# Mutating a minibinder against a DUF3293 protein

The target is a DUF3293 domain-containing protein from a Betaproteobacteria bacterium.

Target sequence: MPLPPGLREAYEKADYVVFAYNADAPQIVFHVGEPNAALDELLDAQDVSTAAFVSPGNRHGRREGARANAESFLRMNSLLASTRYRRYAAEGRDPKGEWPAEAAVLVCGIPREEAEGLGRALEQNAIVFLERGRAPELVVLV

Starting binder sequence: EEEEEDEEEDEEWLEALIELFRLYMAAGDLDDIKAEFLNFLMDEDPTLESAKELIEKKKERIKEIYGDEDIEELFRELEEEEEEEEER

Co-folded model of the target and the binder:
């Protein structure tokens, strides 16, 4: 079934932030459906063509406490432990401030099917999938 | 090859991660502090000692910015929300 309309709209309007990873690389803010040159530069610097923005917490789009979110991050780390994907600290933000910011990870180099599997294993409604030169895509998993 | 029977250390690890998430949630718009917490969670070789050091250092920094009473109240509220969710 598709996402409820209000939730899909929230995901599509969110600010997706990749935190700065050194003094010369400012943070990146991207949006679903909007190509972003800074994302393309990050992918080029990592010598990859794909990435996925994944929030391991707040399963099924429900706000969860710190324990549940910590357990979800441990689960994500376990799922990725055998991989060599470069990961960047990230955050999903509501530009209107109506929902609290949500910790996330940008997983570089992950193929689409594997990213979808990761999101489903973490019980997420959606992920944002990135391809070099293309607009970020909301991928619905429910 | 870690034994599954080392549960007491694993539980202490989980408690440290829970505290880091509480600090993350309390950090508000302090993006550099939030990035530091998340980078620690993704570190390939963290130790329990380094986690505790980060927690104490950044907890004091956050309290200096927002005030002790405001932060303690926020932590209390977050713990109450967690308990209610676990009971459902």
């Amino acid at each position: 079934m598709p996402l409820p309309p209000g939730l899909r709209e929230a995901y599509e309007k969110a600010d997706y932030v990749v935190f700065a990873y050194n003094a010369d690389a400012p943070q990146i803010v991207f949006h679903v459906g909007e190509p972003n040159a800074a994302l393309d530069e990050l992918l080029d610097a990592q010598d990859v063509s794909t990435a996925a923005f994944v929030s391991p917490g707040n399963r099924h789009g429900r706000r969860e406490g710190a324990r549940a979110n910590a357990e979800s991050f441990l689960r994500m780390n376990s799922l990725l432990a055998s991989t060599r994907y470069r990961r960047y600290a990230a955050e999903g933000r509501d530009p209107k401030g109506e929902w609290p910011a949500e910790a996330a990870v940008l997983v570089c180099g992950i193929p689409r099917e594997e990213a979808e599997g990761l999101g489903r294993a973490l019980e997420q409604n959606a992920i944002v999938f990135l391809e070099r030169g293309r607009a970020p895509e909301l991928v619905v998993l429910v | 090859e870690e034994e599954e029977e080392d549960e007491e250390e694993d539980e202490e690890w989980l408690e440290a991660l829970i505290e880091l998430f509480r600090l993350y949630m309390a950090a508000g718009d302090l993006d550099d502090i939030k990035a530091e917490f998340l980078n620690f969670l993704m570190d390939e070789d963290p130790t329990l000692e380094s986690a505790k050091e980060l927690i104490e250092k950044k907890k004091e920094r956050i309290k200096e910015i927002y005030g002790d009473e405001d932060i303690e109240e926020l932590f209390r509220e977050l713990e109450e929300e967690e308990e209610e969710e676990e009971e459902r």

All structures and binding outcomes here are computed predictions, and none has been measured.

## 1. Binder positions 15, 17 and 35

The first variant combines Glu15→Lys, Leu17→Met and Ala35→Ser. Predicted verdict: neutral. In helix 1, Lys15 gives up glutamate's salt bridge to target Arg67, while Met17 still rests on target Leu74. Ser35, in helix 2, stays against target Phe19. The salt bridge appears dispensable here, and the starting binder remains the working design.

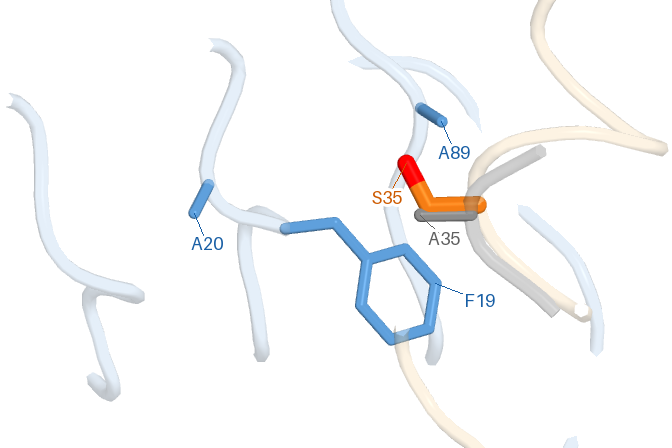
Ala35→Ser near target Phe19, Ala20 and Ala89, with the old side chain gray, the new one orange and target residues blue. The close-ups each come from a single predicted structure, whose polar contacts are dashed; the discussion ignores those that don't recur across predictions.

## 2. Binder positions 81 and 82

Glu81→Gly with Glu82→Leu has essentially no predicted effect. In helix 4, glycine removes a salt bridge to target Arg63, while Leu82 settles against target Arg63 and Gly65, where glutamate only grazed the surface. The changes may offset each other, and neither is kept.

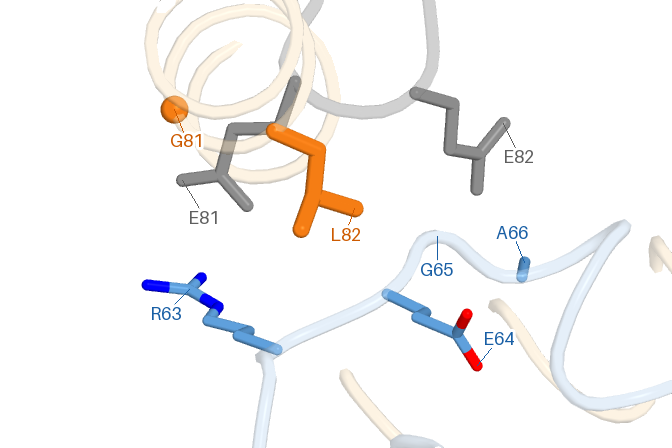
Glu81→Gly and Glu82→Leu near target Arg63, Gly65 and Ala66, with the old binder laid onto the new pose.

## 3. Binder positions 17, 42 and 85

With Leu17→Phe, Met42→Arg and Glu85→Ile, predicted binding worsens. Phe17 still meets target Leu74. In helix 2, Met42 lies across target Arg87, Tyr88, Ala89 and Val105; arginine loses Ala89 and brings charge to a partly nonpolar patch. In helix 4, Ile85 cannot make glutamate's hydrogen bond to the target Gly65 backbone. Either change could contribute, and the variant is dropped.

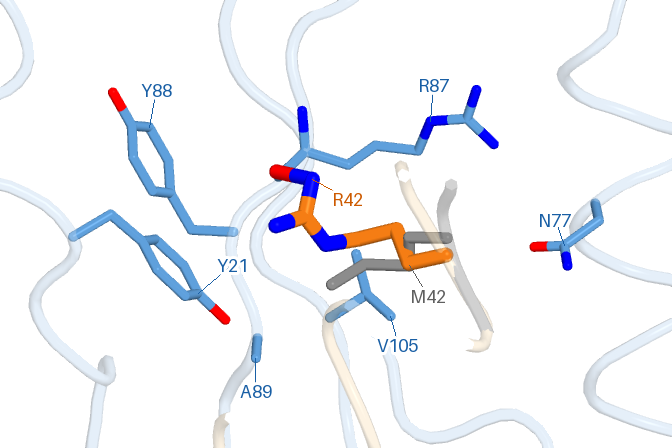
Met42→Arg near target Arg87, Tyr88, Ala89 and Val105.

## 4. Binder positions 31, 82 and 85

Against the working design, the Asp31→Gln, Glu82→Thr and Glu85→Asn variant ranks lower for predicted binding. Gln31, in helix 2, trades a salt bridge to target Arg93 for a hydrogen bond and leaves target Phe19. Neither Thr82 nor Asn85 holds a steady contact. Removing these acids plausibly loosens both helices, and nothing carries forward.

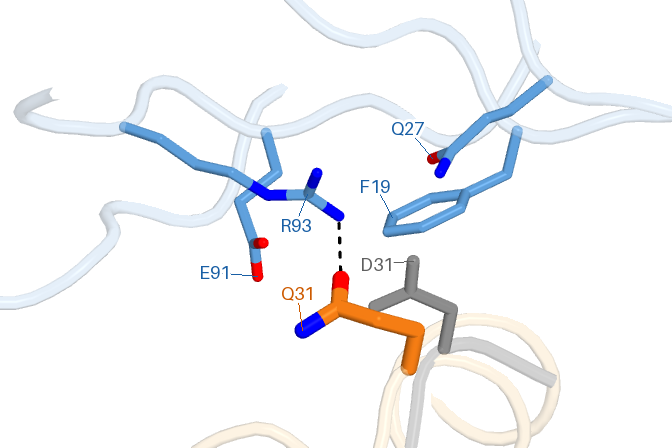
Asp31→Gln near target Phe19, Glu91 and Arg93.

## 5. Binder positions 14, 21 and 42

Next come Leu14→Tyr, Phe21→Met and Met42→Asp. Predicted verdict: a loss. In helix 1, Tyr14 adds a hydrogen bond to target Glu71, and Met21 keeps phenylalanine's partners, including target Phe73. Asp42 forms a salt bridge with target Arg87 but abandons target Tyr88, Ala89 and Val105. The new bonds may not repay that lost packing, and the variant is discarded.

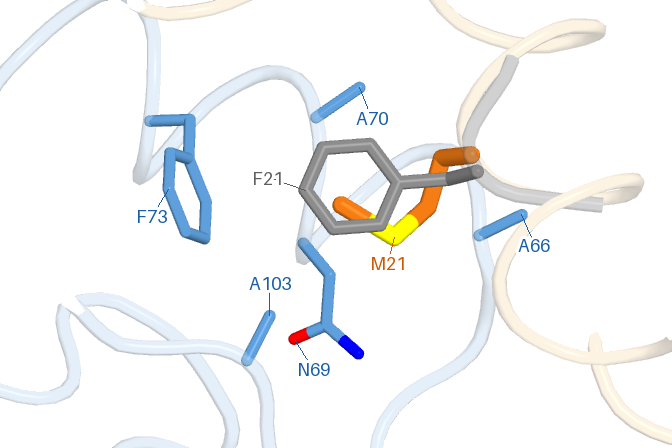
Phe21→Met near target Ala66, Asn69, Ala70 and Phe73.

## 6. Binder positions 35 and 78

Ala35→Gln with Leu78→Asp is computed to make little difference. Gln35 stays on target Phe19 and adds a hydrogen bond to the target Ala20 backbone. Position 78, in helix 4, is marginal to the interface either way. Binder Glu85 loses its contacts, perhaps cancelling any benefit, and the working design stands.

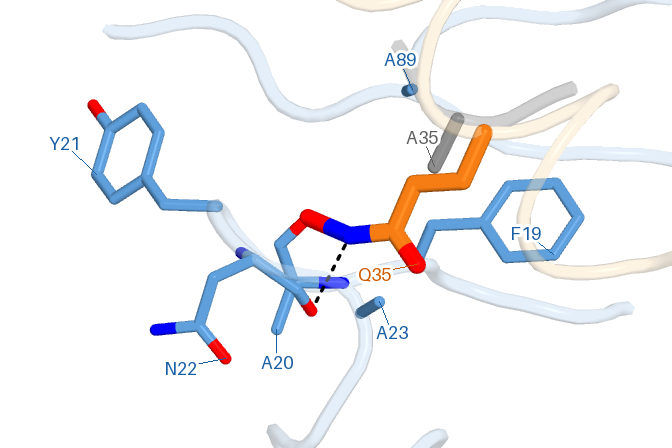
Ala35→Gln near target Phe19 and Ala20.

## 7. Binder positions 15 and 85

With Glu15→Asp and Glu85→His, predicted binding holds. The shorter Asp15 only brushes target Arg67, losing the salt bridge. His85 gives up target Glu64 and Gly65 and just skims target Arg63. Neither glutamate seems essential, but the mutations are not adopted.

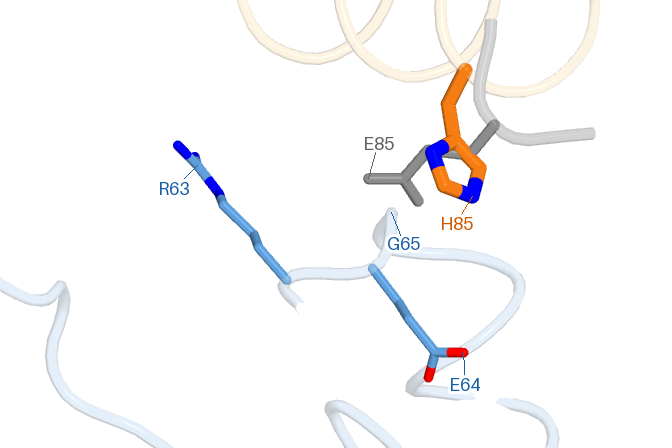
Glu85→His near target Arg63, Glu64 and Gly65.

## 8. Binder positions 18 and 34

The Ile18→Val and Lys34→Glu variant ranks far below the working design for predicted binding. It yields no reliable pose, so only the old contacts offer clues. Ile18, in helix 1, sits on target Ala66 and Arg67, which the shorter valine may reach less well. Lys34, in helix 2, pairs with target Glu91, which a glutamate could repel. Both mutations are dropped.

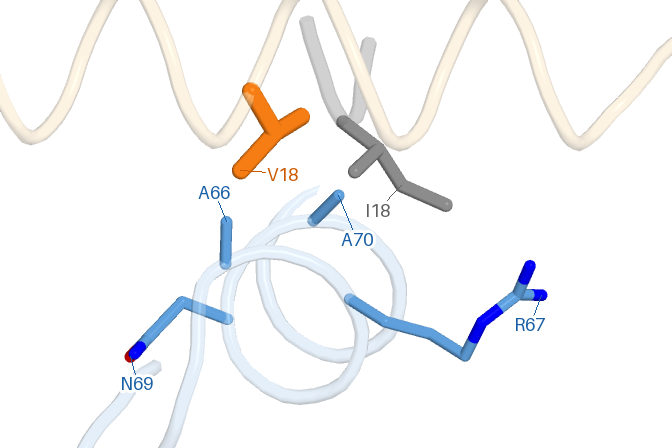
Ile18→Val near target Ala66 and Arg67, with the variant laid onto the earlier design's pose.

## 9. Binder positions 21, 68 and 82

This variant carries Phe21→Tyr, Asp68→Glu and Glu82→Asp. Predicted verdict: a large gain. Tyr21 keeps the ring's contacts and extends to target Ala103. Position 68, in helix 4, makes no lasting contact either way.

Where Glu82 only grazed the target, Asp82 nestles against target Ala66 and Arg67 and hydrogen-bonds to their backbone. A short carboxylate is well suited to accepting bonds from backbone NH groups. Binder Glu44 also gains a salt bridge to target Arg87. Credit cannot be divided, and all three mutations enter the working design.

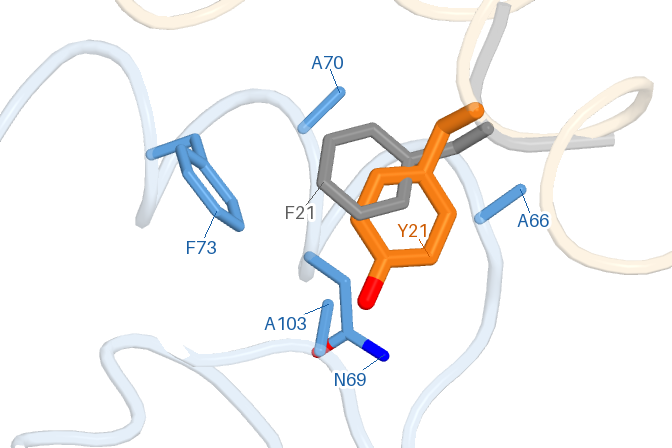
Phe21→Tyr near target Asn69, Ala70, Phe73 and Ala103.

## 10. Binder positions 38, 82 and 85

Leu38→Val, Asp82→Thr and Glu85→Arg are together predicted to be unfavorable. Leu38, in helix 2, spans target Phe19, Phe73, Ala89 and Ala103; the smaller valine misses Phe19 and Ala103. Thr82 and Arg85 both forfeit hydrogen bonds to the target backbone. Any of these losses could matter, and the variant is set aside.

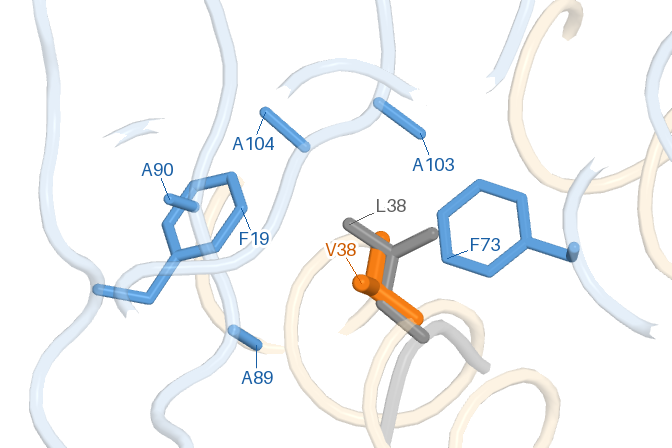
Leu38→Val near target Phe19, Phe73, Ala89 and Ala103.

## 11. Binder positions 21 and 41

With Tyr21→Phe and Leu41→Ile, predicted binding worsens. Phe21 no longer reaches target Ala103. Ile41, in helix 2, preserves leucine's packing on target Phe73 and the backbone hydrogen bond to target Asn77. This hints that the tyrosine matters, although isoleucine's branching could also carry a cost. The working design is unchanged.

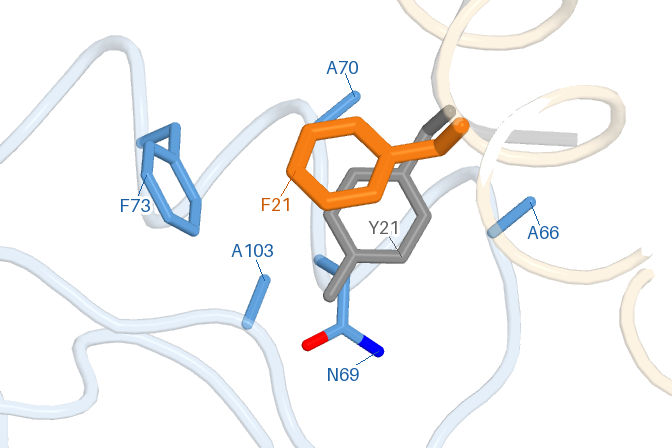
Tyr21→Phe near target Asn69, Ala70, Phe73 and Ala103.

## 12. Binder positions 21, 22 and 85

Compared with the working design, the Tyr21→Phe, Arg22→Ala and Glu85→Asp variant ranks far lower for predicted binding. This time Phe21 retains target Ala103, and position 22, in helix 1, only skims target Ala66 before and after. The shorter Asp85 loses the hydrogen bond to target Gly65. These contacts do not explain so large a drop. The variant is discarded.

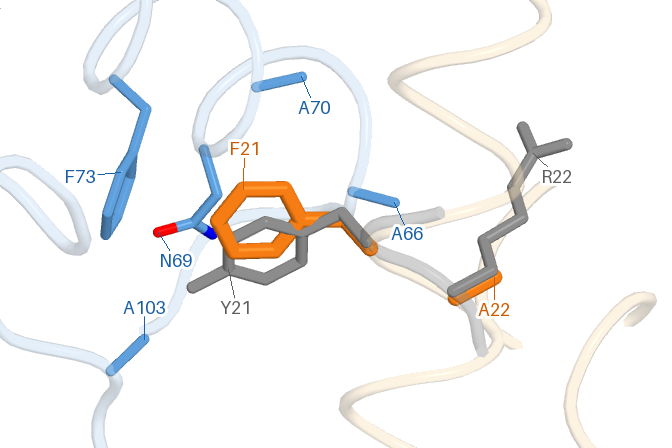
Tyr21→Phe and Arg22→Ala near target Ala66, Phe73 and Ala103.

## 13. Binder positions 14, 15 and 81

Here the mutations are Leu14→Phe, Glu15→Asp and Glu81→Gln. Predicted verdict: neutral. Phe14 lies against target Arg67, Glu71 and Leu74, which leucine now only brushes. Asp15 and Gln81 surrender salt bridges to target Arg67 and Arg63, respectively, so added packing may balance lost charge pairing. Binder Tyr21 also leaves target Ala103, suggesting that contact is not decisive. Nothing is kept.

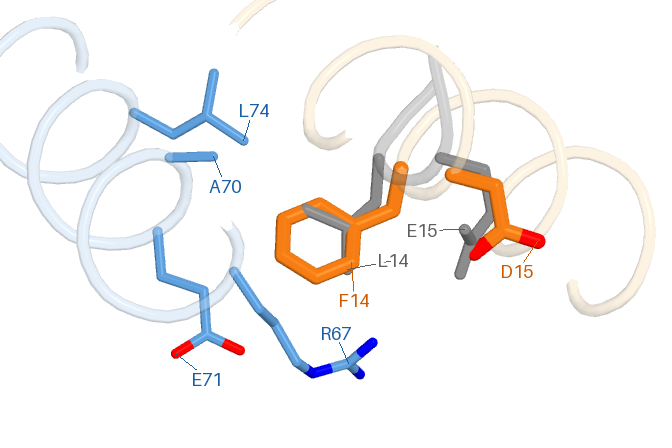
Leu14→Phe and Glu15→Asp near target Arg67, Glu71 and Leu74.

## 14. Binder positions 22 and 44

Arg22→Tyr with Glu44→Asp has no appreciable predicted effect. Tyr22 makes fuller contact with target Ala66 than arginine does, but binder Ile18 loses it. In the loop after helix 2, Asp44 preserves the salt bridge to target Arg87, so either acid seems to serve. The working design stays.

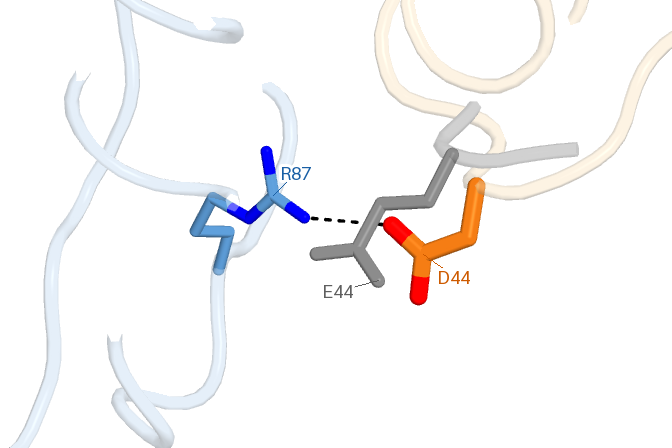
Glu44→Asp beside target Arg87.

## 15. Binder positions 14, 82 and 86

With Leu14→Ile, Asp82→Glu and Glu86→Leu, predicted binding worsens. Position 14 stays peripheral. The longer Glu82 shifts to target Gly65 and loses the backbone bonds to target Ala66 and Arg67, suggesting that length matters as well as charge. Leu86, in helix 4, gives up a salt bridge to target Arg67, though binder Glu11 gains one. The variant is dropped.

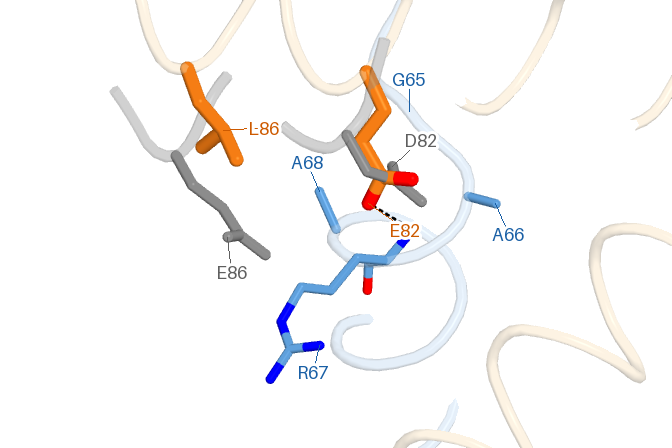
Asp82→Glu and Glu86→Leu near target Gly65, Ala66 and Arg67.

## 16. Binder positions 21 and 85

The Tyr21→Phe and Glu85→Asn variant ranks below the working design for predicted binding. Phe21 loses target Ala103, Asn85 loses the hydrogen bond to target Gly65, and binder Glu44 parts from target Arg87. Every return to phenylalanine has fared worse, but always alongside other mutations, so the hydroxyl's role remains uncertain. Neither mutation is retained.

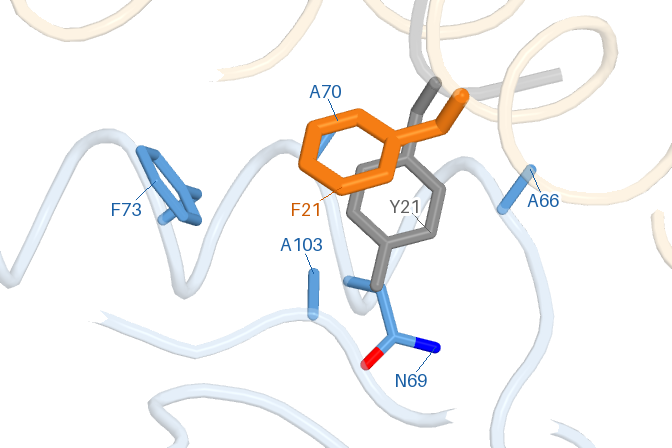
Tyr21→Phe near target Asn69, Ala70, Phe73 and Ala103.

## 17. Binder positions 17 and 35

This variant pairs Leu17→Lys with Ala35→Leu. Predicted verdict: a gain. Lys17 still contacts target Leu74, presumably through its hydrocarbon stem. Leu35 offers target Phe19 more nonpolar surface than alanine, or the serine and glutamine tried earlier. Binder Met42 adds packing on target Asn77 and Arg87, while binder Ile18 and Tyr21 leave target Ala66. Better coverage of Phe19 is a plausible cause, though not isolated. Both mutations join the working design.

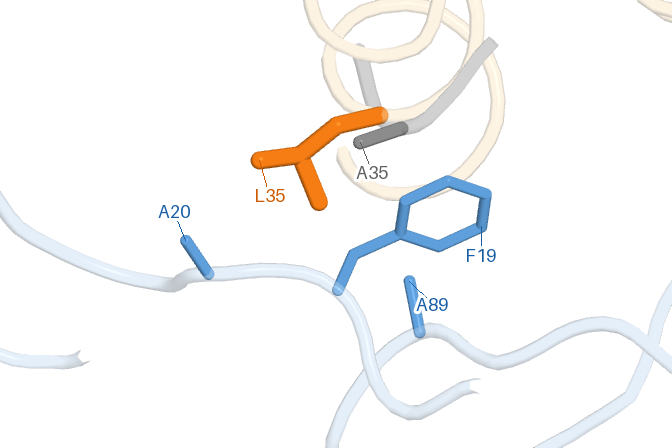
Ala35→Leu near target Phe19, Ala20 and Ala89.

## What this target wants from a binder

The best design is variant 17, with Leu17→Lys, Phe21→Tyr, Ala35→Leu, Asp68→Glu and Glu82→Asp. It is predicted to bind far better than the starting binder, with a confidently modelled interface.

Final binder sequence: EEEEEDEEEDEEWLEAKIELYRLYMAAGDLDDIKLEFLNFLMDEDPTLESAKELIEKKKERIKEIYGEEDIEELFRELEEEDEEEEER

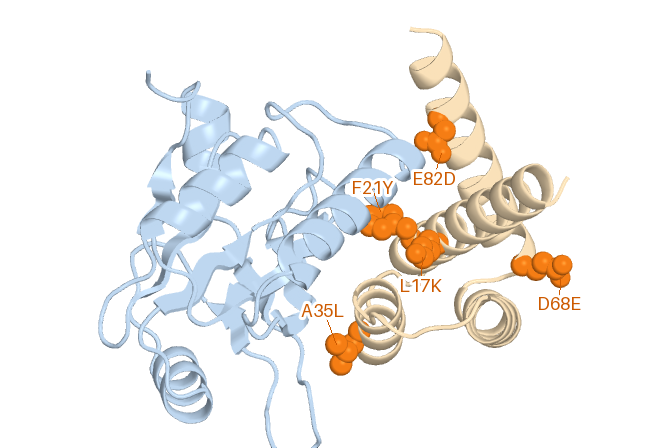
The whole final complex, with the target pale blue, the binder pale orange and side chains that differ from the start as orange spheres.

Because mutations came in groups, preferences at single positions are inferences. The predictions favor a largely nonpolar center: binder Tyr21, Leu38, Leu41 and Met42 around target Phe73, with binder Leu35 and Leu38 covering target Phe19. Binder Ile18 packs against target Arg67, and Lys17 against target Leu74.

Around that center, they favor matched polar groups. Binder Lys34 and Tyr24 engage target Glu91, binder Asp31 pairs with target Arg93, and an acid at binder position 44 meets target Arg87. In helix 4, the short Asp82 bonds to the backbone of target Ala66 and Arg67, supported by binder Glu85 and Glu86. The salt bridges from binder positions 15 and 81 appear more expendable.

The predictions argue against charge at binder position 42, a smaller side chain at 38, and replacing Tyr21 or Asp82 even with close relatives. Most variants that alter Glu85 also fare worse. Above all, they warn against shortening Ile18 while reversing the charge of Lys34.